Scientist: The target is the ribonuclease P protein component from Caulobacteraceae.

Target sequence: MTRIERLTSRPQFLAAAKGMSEARGGVVVQRRDRGDGDPLIGVGFTATRKVGGAVIRNRAKRRLREAARLLIPELGRPGSDYVLIARMGTVDRAWPRLLDDVKWALTRLATPRPPRPDAPVGPSASPAP

Starting minibinder: NPRRRRLRRLTEAEQYEIFIEWVDMFYDAFEGAGLEATPEEVEQVREIFDEFVRRVNAAADAQ

Co-folded model of the target and the binder:
């Protein structure tokens, strides 16, 4: 079973912000491969300032922490750090919906995205028939 | 004073806090339009934010 530990420092959060991201409903999730050979999964929680004061932000973060506790063991990539960011609607979103949001975002971040289709060069490209 | 400018360099904490607000605003706008942002579009937000930071810091250094 892969170890899961809490991110606690600003440099860890800043590094994750430079990685991949996905958003759904009540959450933005950022993921970064650490590239350090350690399979540990790091998980951090924060909130945008527009979410509100400290009480509301902490409540929203607590809801995301519980969702991550349930979902990261299955959906987290070994060797990655994740940051879950609370949004304006996080605190009021119905629990099943919020859980689905986190699951959706983690699933998207676990799957390599297909390369973009090769696009024609130049403005003369014809639209599909 | 709403017109007062910040004339000092952005700290890493400030950069982080501003960046996650930009990302959230970006996703919120796409969602409001019924669209899904692509990974390339999200990377463009990061590129623009990095330029914003460079310009703020340059202005601060000029003071």
């Amino acid at each position: 079973m892969t170890r899961i530990e809490r991110l606690t420092s600003r440099p860890q959060f800043l590094a994750a912000a430079k990685g991949m991201s996905e958003a759904r409903g009540g959450v933005v999730v950022q993921r970064r491969d650490r590239g350090d050979g350690d399979p540990l999964i790091g998980v951090g929680f924060t909130a945008t300032r527009k979410v509100g004061g400290a009480v509301i932000r902490n409540r929203a973060k607590r809801r995301l922490r519980e969702a991550a506790r349930l979902l990261i063991p299955e959906l987290g990539r070994p060797g990655s750090d994740y940051v879950l960011i609370a949004r304006m609607g996080t605190v009021d979103r119905a629990w099943p919906r919020l859980l689905d949001d986190v699951k959706w975002a983690l699933t998207r971040l676990a799957t390599p995205r297909p390369p973009r289709p090769d696009a024609p060069v130049g403005p003369s490209a014809s639209p599909a028939p | 004073n709403p017109r007062r400018r910040r004339l000092r360099r952005l700290t890493e904490a400030e950069q982080y806090e501003i960046f996650i607000e930009w990302v959230d605003m970006f996703y919120d706008a796409f969602e409001g339009a019924g669209l899904e942002a692509t990974p390339e579009e999200v990377e463009q937000v990061r590129e623009i934010f990095d330029e914003f930071v460079r310009r703020v810091n340059a202005a601060a250094d000029a003071q």

Colleague: All structures and outcomes here are computed predictions, not measurements.

Scientist: The first step changes binder glutamate 36 to tryptophan and arginine 46 to tryptophan. What happens?

Colleague: Predicted binding is greatly reduced, with no reliable placement of the binder. Glu36 forms a salt bridge with target Arg108, and Arg46 hydrogen-bonds to the target backbone at Ala17 and Gly19. Losing either could matter.

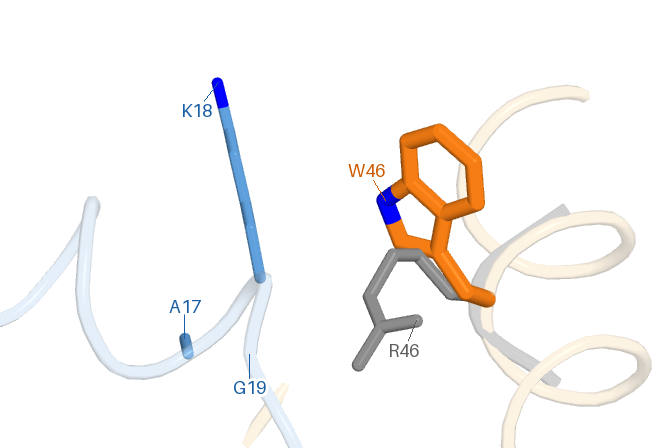
Binder arginine 46 to tryptophan, overlaid on the earlier pose by target Ala17, Lys18 and Gly19, with the old side chain gray, the new orange and target residues blue. Throughout, dashed lines are the polar contacts of just the one model drawn; some don't hold up in repeat predictions, and the text doesn't count them.

Scientist: What about tyrosine 27 to phenylalanine, aspartate 28 to serine, alanine 37 to proline and glutamate 43 to arginine?

Colleague: That comes out far behind in the prediction, without a settled pose. Phenylalanine lacks the hydroxyl that lets binder Tyr27 hydrogen-bond to target Ser21. The other positions make little or no contact, but their edits could contribute too.

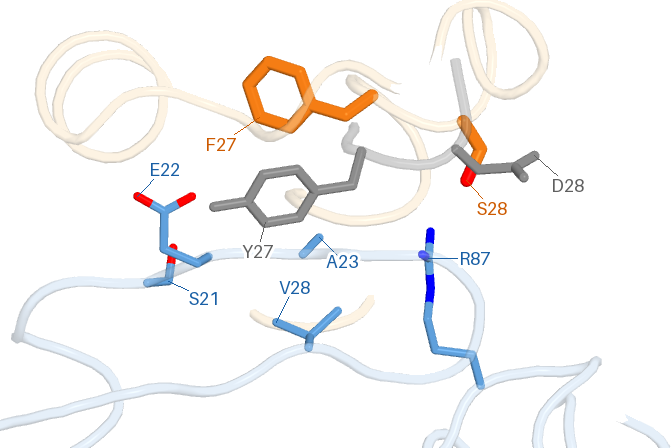
Tyrosine 27 to phenylalanine and aspartate 28 to serine, overlaid on the earlier pose near target Ser21, Ala23 and Arg87.

Scientist: And glutamate 31 to aspartate, alone?

Colleague: The modelled interaction gets much weaker, and the pose becomes uncertain. Glu31, on the binder's first helix, pairs with target Arg87. Aspartate keeps the charge, so its shorter reach may be the difficulty.

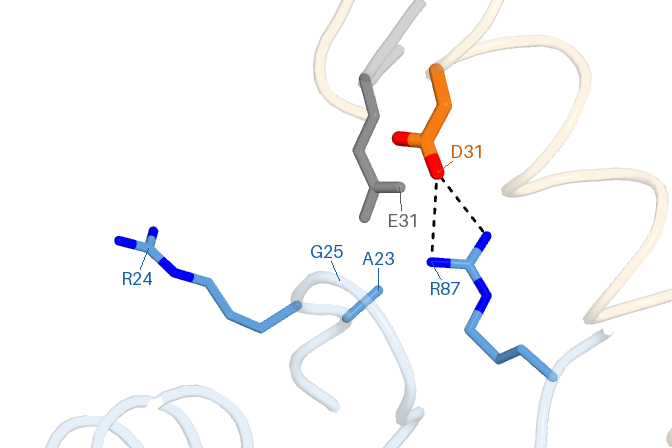
Glutamate 31 to aspartate, with target Ala23, Arg24, Gly25 and Arg87.

Scientist: Next, alanine 13 to aspartate with valine 23 to leucine?

Colleague: Predicted binding is improved, and this becomes the working design. Ala13 only grazes target Arg10, whereas Asp13 packs against it and forms a salt bridge. Leu23 brushes target Ser21, Val28 and Gln30. The charge pair is a plausible cause, though neither edit is isolated.

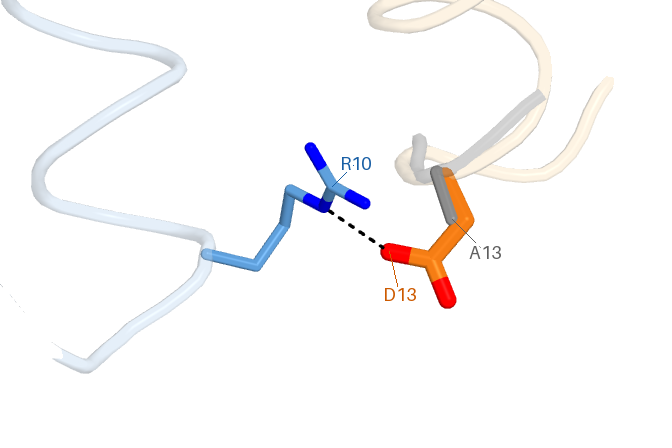
Alanine 13 to aspartate beside target Arg10.

Scientist: How about aspartate 28 to asparagine, glutamate 36 to lysine, glutamate 40 to arginine and glutamate 41 to arginine?

Colleague: Predicted binding is essentially unchanged, so the working design stays. Asn28 gains a hydrogen bond to target Arg87. However, Lys36 replaces the bridge to target Arg108 with like charges, and binder Arg40 approaches target Arg116. Gains and losses may cancel.

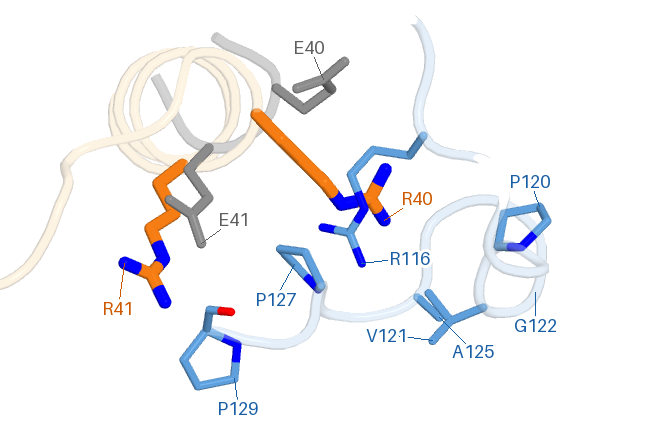
Glutamate 40 to arginine and glutamate 41 to arginine, with target Arg116 and residues from Pro120 to Pro129.

Scientist: Suppose we pair glutamate 21 to glutamine with glutamate 31 to aspartate?

Colleague: By the model, that is far less likely to bind. Binder Glu21 packs against target Thr48 and Arg49 and hydrogen-bonds to the backbone of Arg49 and Lys50. Neutral Gln21 keeps only faint contact. Asp31 does bridge to target Arg87 here, so reach alone cannot explain its earlier result.

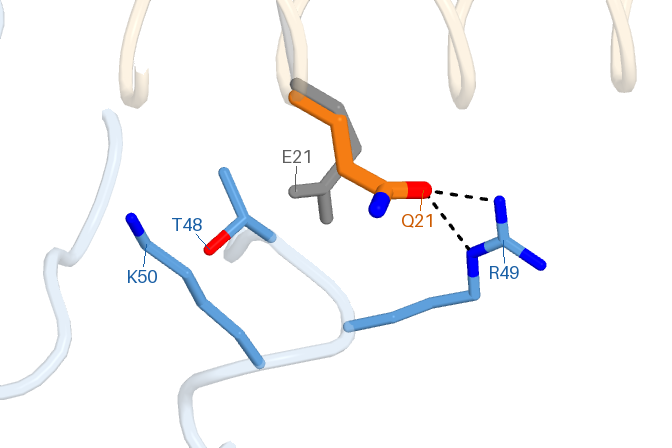
Glutamate 21 to glutamine near target Thr48, Arg49 and Lys50.

Scientist: What does tyrosine 27 to glutamate do?

Colleague: Predicted binding drops sharply, leaving no dependable pose. Besides bonding to target Ser21, tyrosine rests against target Ala23 and Val28. Glutamate can accept hydrogen bonds, but it probably cannot replace a ring on this nonpolar strand surface.

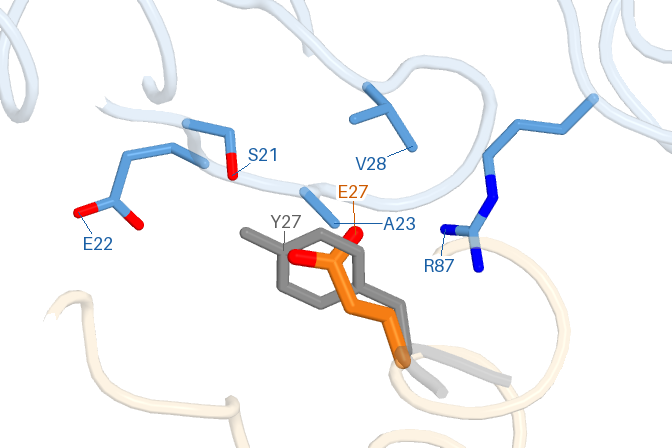
Tyrosine 27 to glutamate, overlaid on the earlier pose near target Ser21, Ala23 and Val28.

Scientist: And proline 39 to methionine, in the second helix?

Colleague: It comes out behind in the prediction. Pro39 has no consistent contact in the working design, while Met39 packs against target Met20, so the contacts don't explain the loss. Proline may help start the helix.

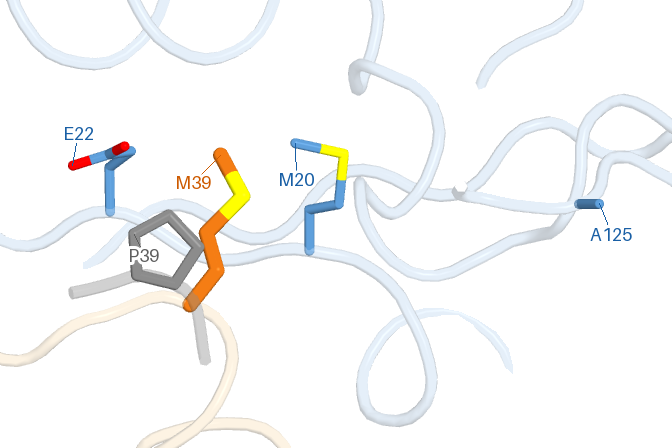
Proline 39 to methionine, with target Met20, Glu22 and Ala125.

Scientist: Back at position 21, what about glutamate 21 to serine?

Colleague: The modelled interaction gets weaker. Serine loses the backbone bonds to target Arg49 and Lys50, and binder Tyr16 loses its packing on target Ala17. Taken with glutamine, this suggests the loop wants a long, negatively charged partner.

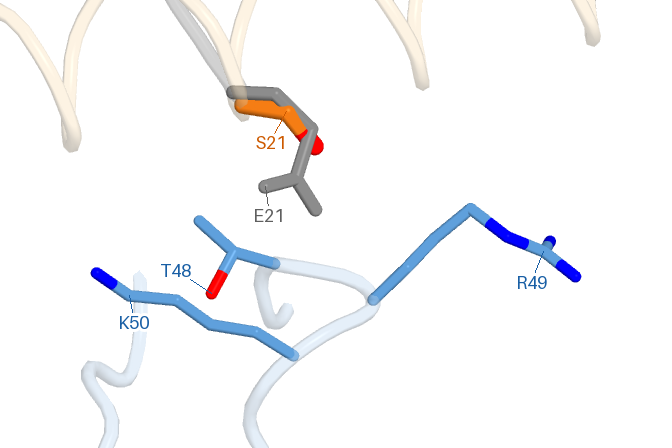
Glutamate 21 to serine near target Thr48, Arg49 and Lys50.

Scientist: Tyrosine 27 to arginine together with glutamate 31 to serine?

Colleague: The pair falls far behind in the prediction, with no clear binding position. It removes both the ring against the target's strands and the charge facing target Arg87. Their shares can't be separated.

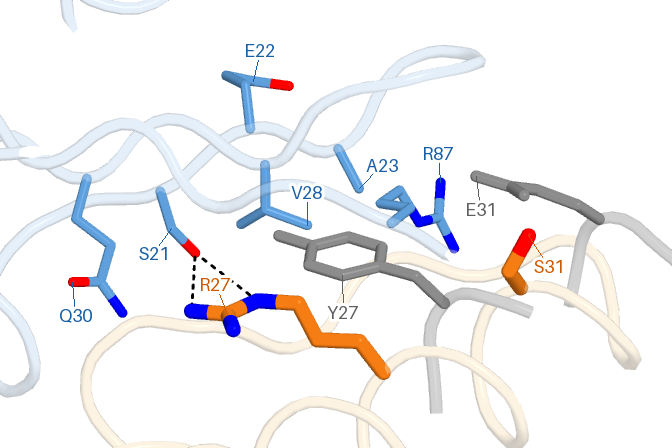
Tyrosine 27 to arginine and glutamate 31 to serine, overlaid on the earlier pose near target Ser21, Val28 and Arg87.

Scientist: What about aspartate 28 to serine by itself?

Colleague: Predicted binding is greatly improved, and the working design takes this edit. Asp28 hardly meets target Arg87, while Ser28 hydrogen-bonds to it. With binder Asp24 and Glu31 already pairing with that arginine, a small neutral group may fit better than another acid. Asparagine made such a bond too, though its companion edits obscure the effect.

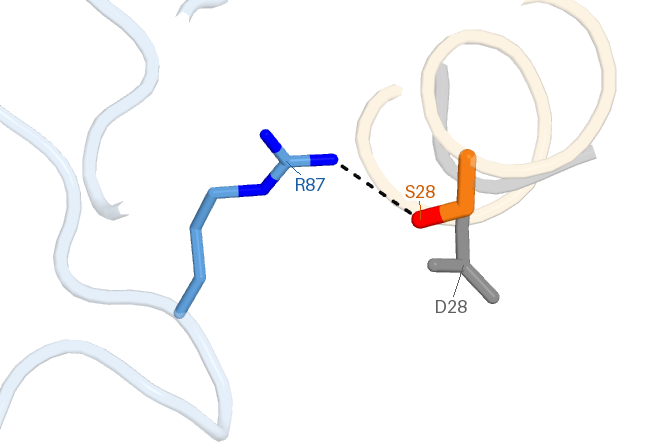
Aspartate 28 to serine beside target Arg87.

Scientist: Then proline 2 to leucine and phenylalanine 19 to tyrosine?

Colleague: The model makes that less likely to bind. Binder position 2 stays off the interface, and either ring at 19 packs against target Ala17. The contacts offer no explanation.

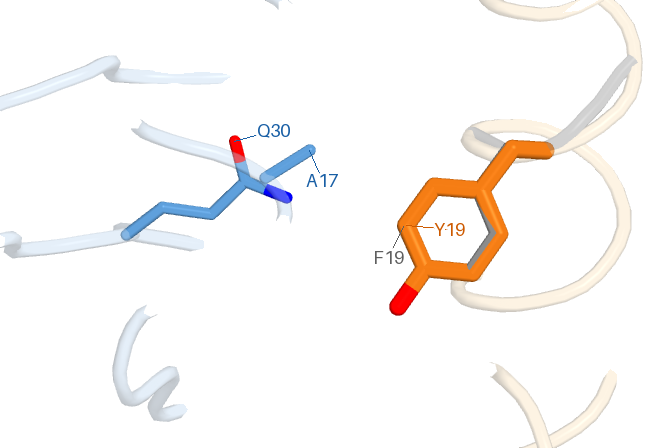
Phenylalanine 19 to tyrosine near target Ala17 and Gln30, with the old binder overlaid on the new pose.

Scientist: How do methionine 25 to glycine and serine 28 to aspartate fare?

Colleague: Predicted binding is reduced. Restoring aspartate gives up the hydrogen bond to target Arg87, consistent with serine's earlier gain. Position 25 only skims target Lys50 either way, but glycine may also loosen the helix.

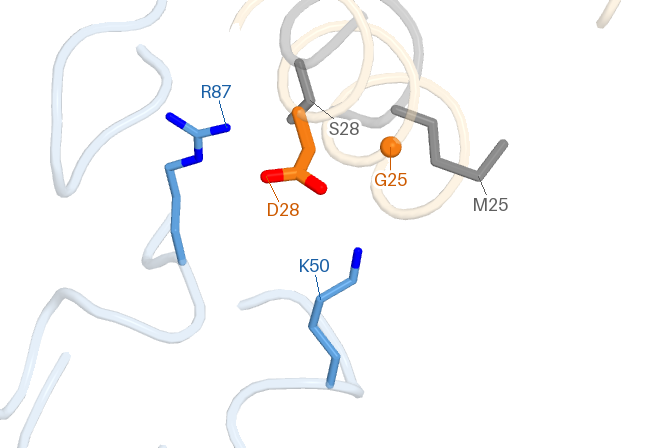
Serine 28 to aspartate and methionine 25 to glycine, with target Lys50 and Arg87.

Scientist: Consider glutamate 17 to valine, isoleucine 20 to tyrosine, glutamate 21 to histidine and methionine 25 to tryptophan.

Colleague: The modelled interaction gets far weaker, with no trustworthy pose. Binder Ile20 packs against target Thr48 and Ile85, where tyrosine may be too bulky, and Glu21's carboxylate is gone. Positions 17 and 25 touch only lightly, but no single edit can be blamed.

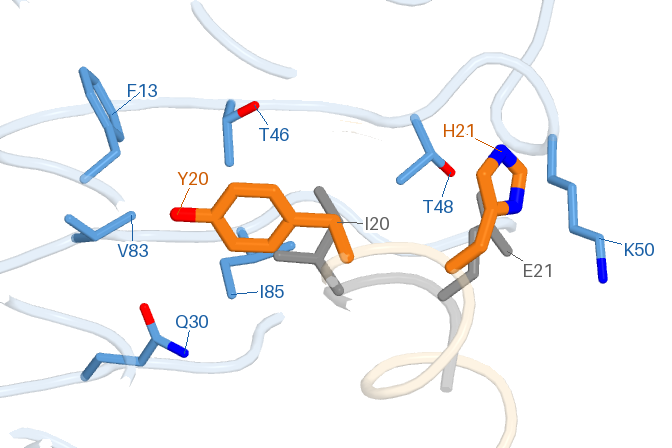
Isoleucine 20 to tyrosine and glutamate 21 to histidine, with target residues including Thr48, Lys50 and Ile85.

Scientist: And isoleucine 20 to aspartate with glutamate 36 to glutamine?

Colleague: Again far behind in the prediction, with the binder's position unresolved. Aspartate would put a charge against nonpolar target Ile85. Glutamine gives up the salt bridge to target Arg108, but that loss was tolerated in the step with Lys36, so I suspect position 20 more.

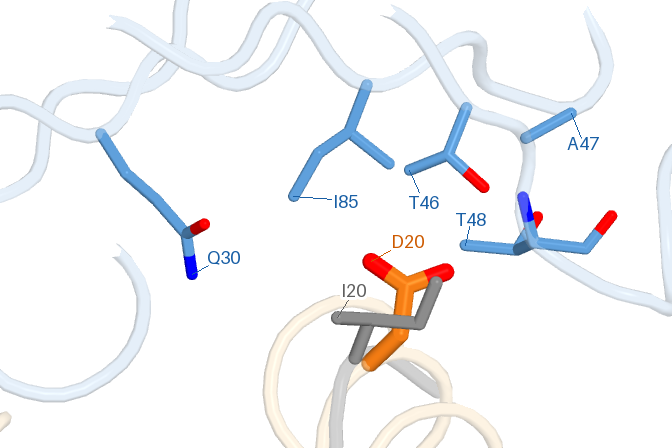
Isoleucine 20 to aspartate, overlaid on the earlier pose near target Thr46, Thr48 and Ile85.

Scientist: What of phenylalanine 19 to tyrosine, phenylalanine 26 to leucine, glutamate 41 to aspartate and glutamate 43 to arginine?

Colleague: This comes out ahead in the prediction and becomes the working design. Tyr19 still packs against target Ala17, the others make no lasting target contact, and binder Arg46 loses its packing on target Lys18. The contacts don't account for the gain, and Tyr19 also appeared in a losing pair.

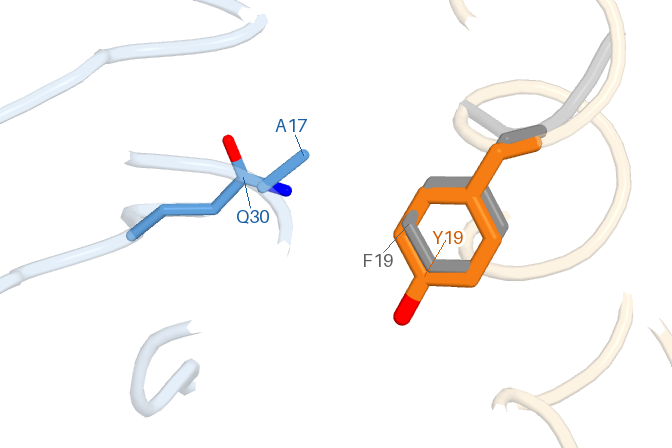
Phenylalanine 19 to tyrosine near target Ala17 and Gln30.

Scientist: Glutamate 12 to methionine?

Colleague: Predicted binding is reduced. Both side chains pack against target Leu14, so the contacts show no cause. A negative charge may simply suit this basic target better.

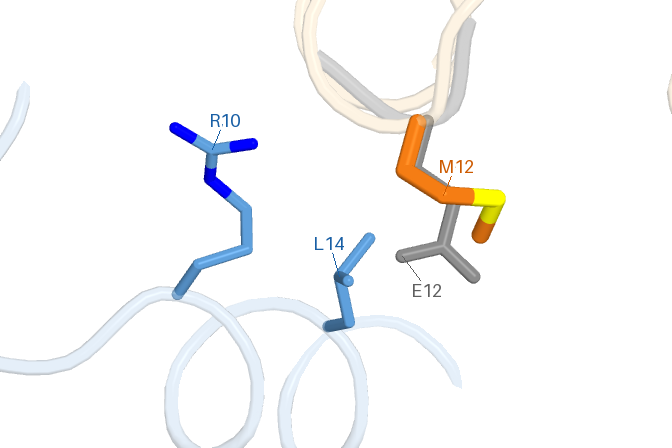
Glutamate 12 to methionine, with target Arg10 and Leu14.

Scientist: Which design is best overall?

Colleague: The working design carrying Asp13, Tyr19, Leu23, Leu26, Ser28, Asp41 and Arg43, which is far ahead of the start in the prediction: NPRRRRLRRLTEDEQYEIYIEWLDMLYSAFEGAGLEATPEDVRQVREIFDEFVRRVNAAADAQ

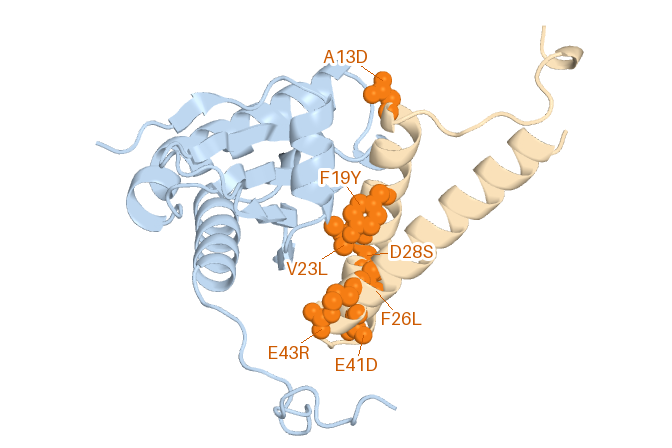
The final complex, with the target pale blue, the binder pale orange and side chains that differ from the start as orange spheres.

Scientist: So what does this target want from a binder?

Colleague: The predictions favor a first helix with a hydrophobic center and well-placed acids. Binder Tyr16 and Tyr19 cover the target helix around Ala17, Ile20 meets target Thr48 and Ile85, and Tyr27 brings a ring and hydroxyl to the strands around target Ser21.

Binder Asp13 and Glu17 pair with target Arg10, while Glu21 holds the target backbone at Arg49 and Lys50. Target Arg87 takes binder Asp24 and Glu31, with a small, neutral serine at 28. Several of these roles rest on contacts or grouped edits alone.

The predictions also favor keeping binder Glu12 and Pro39. They argue against shortening Glu31, neutralizing Glu21, replacing Tyr27 or restoring aspartate at 28 and, less certainly, against charge or extra bulk at 20.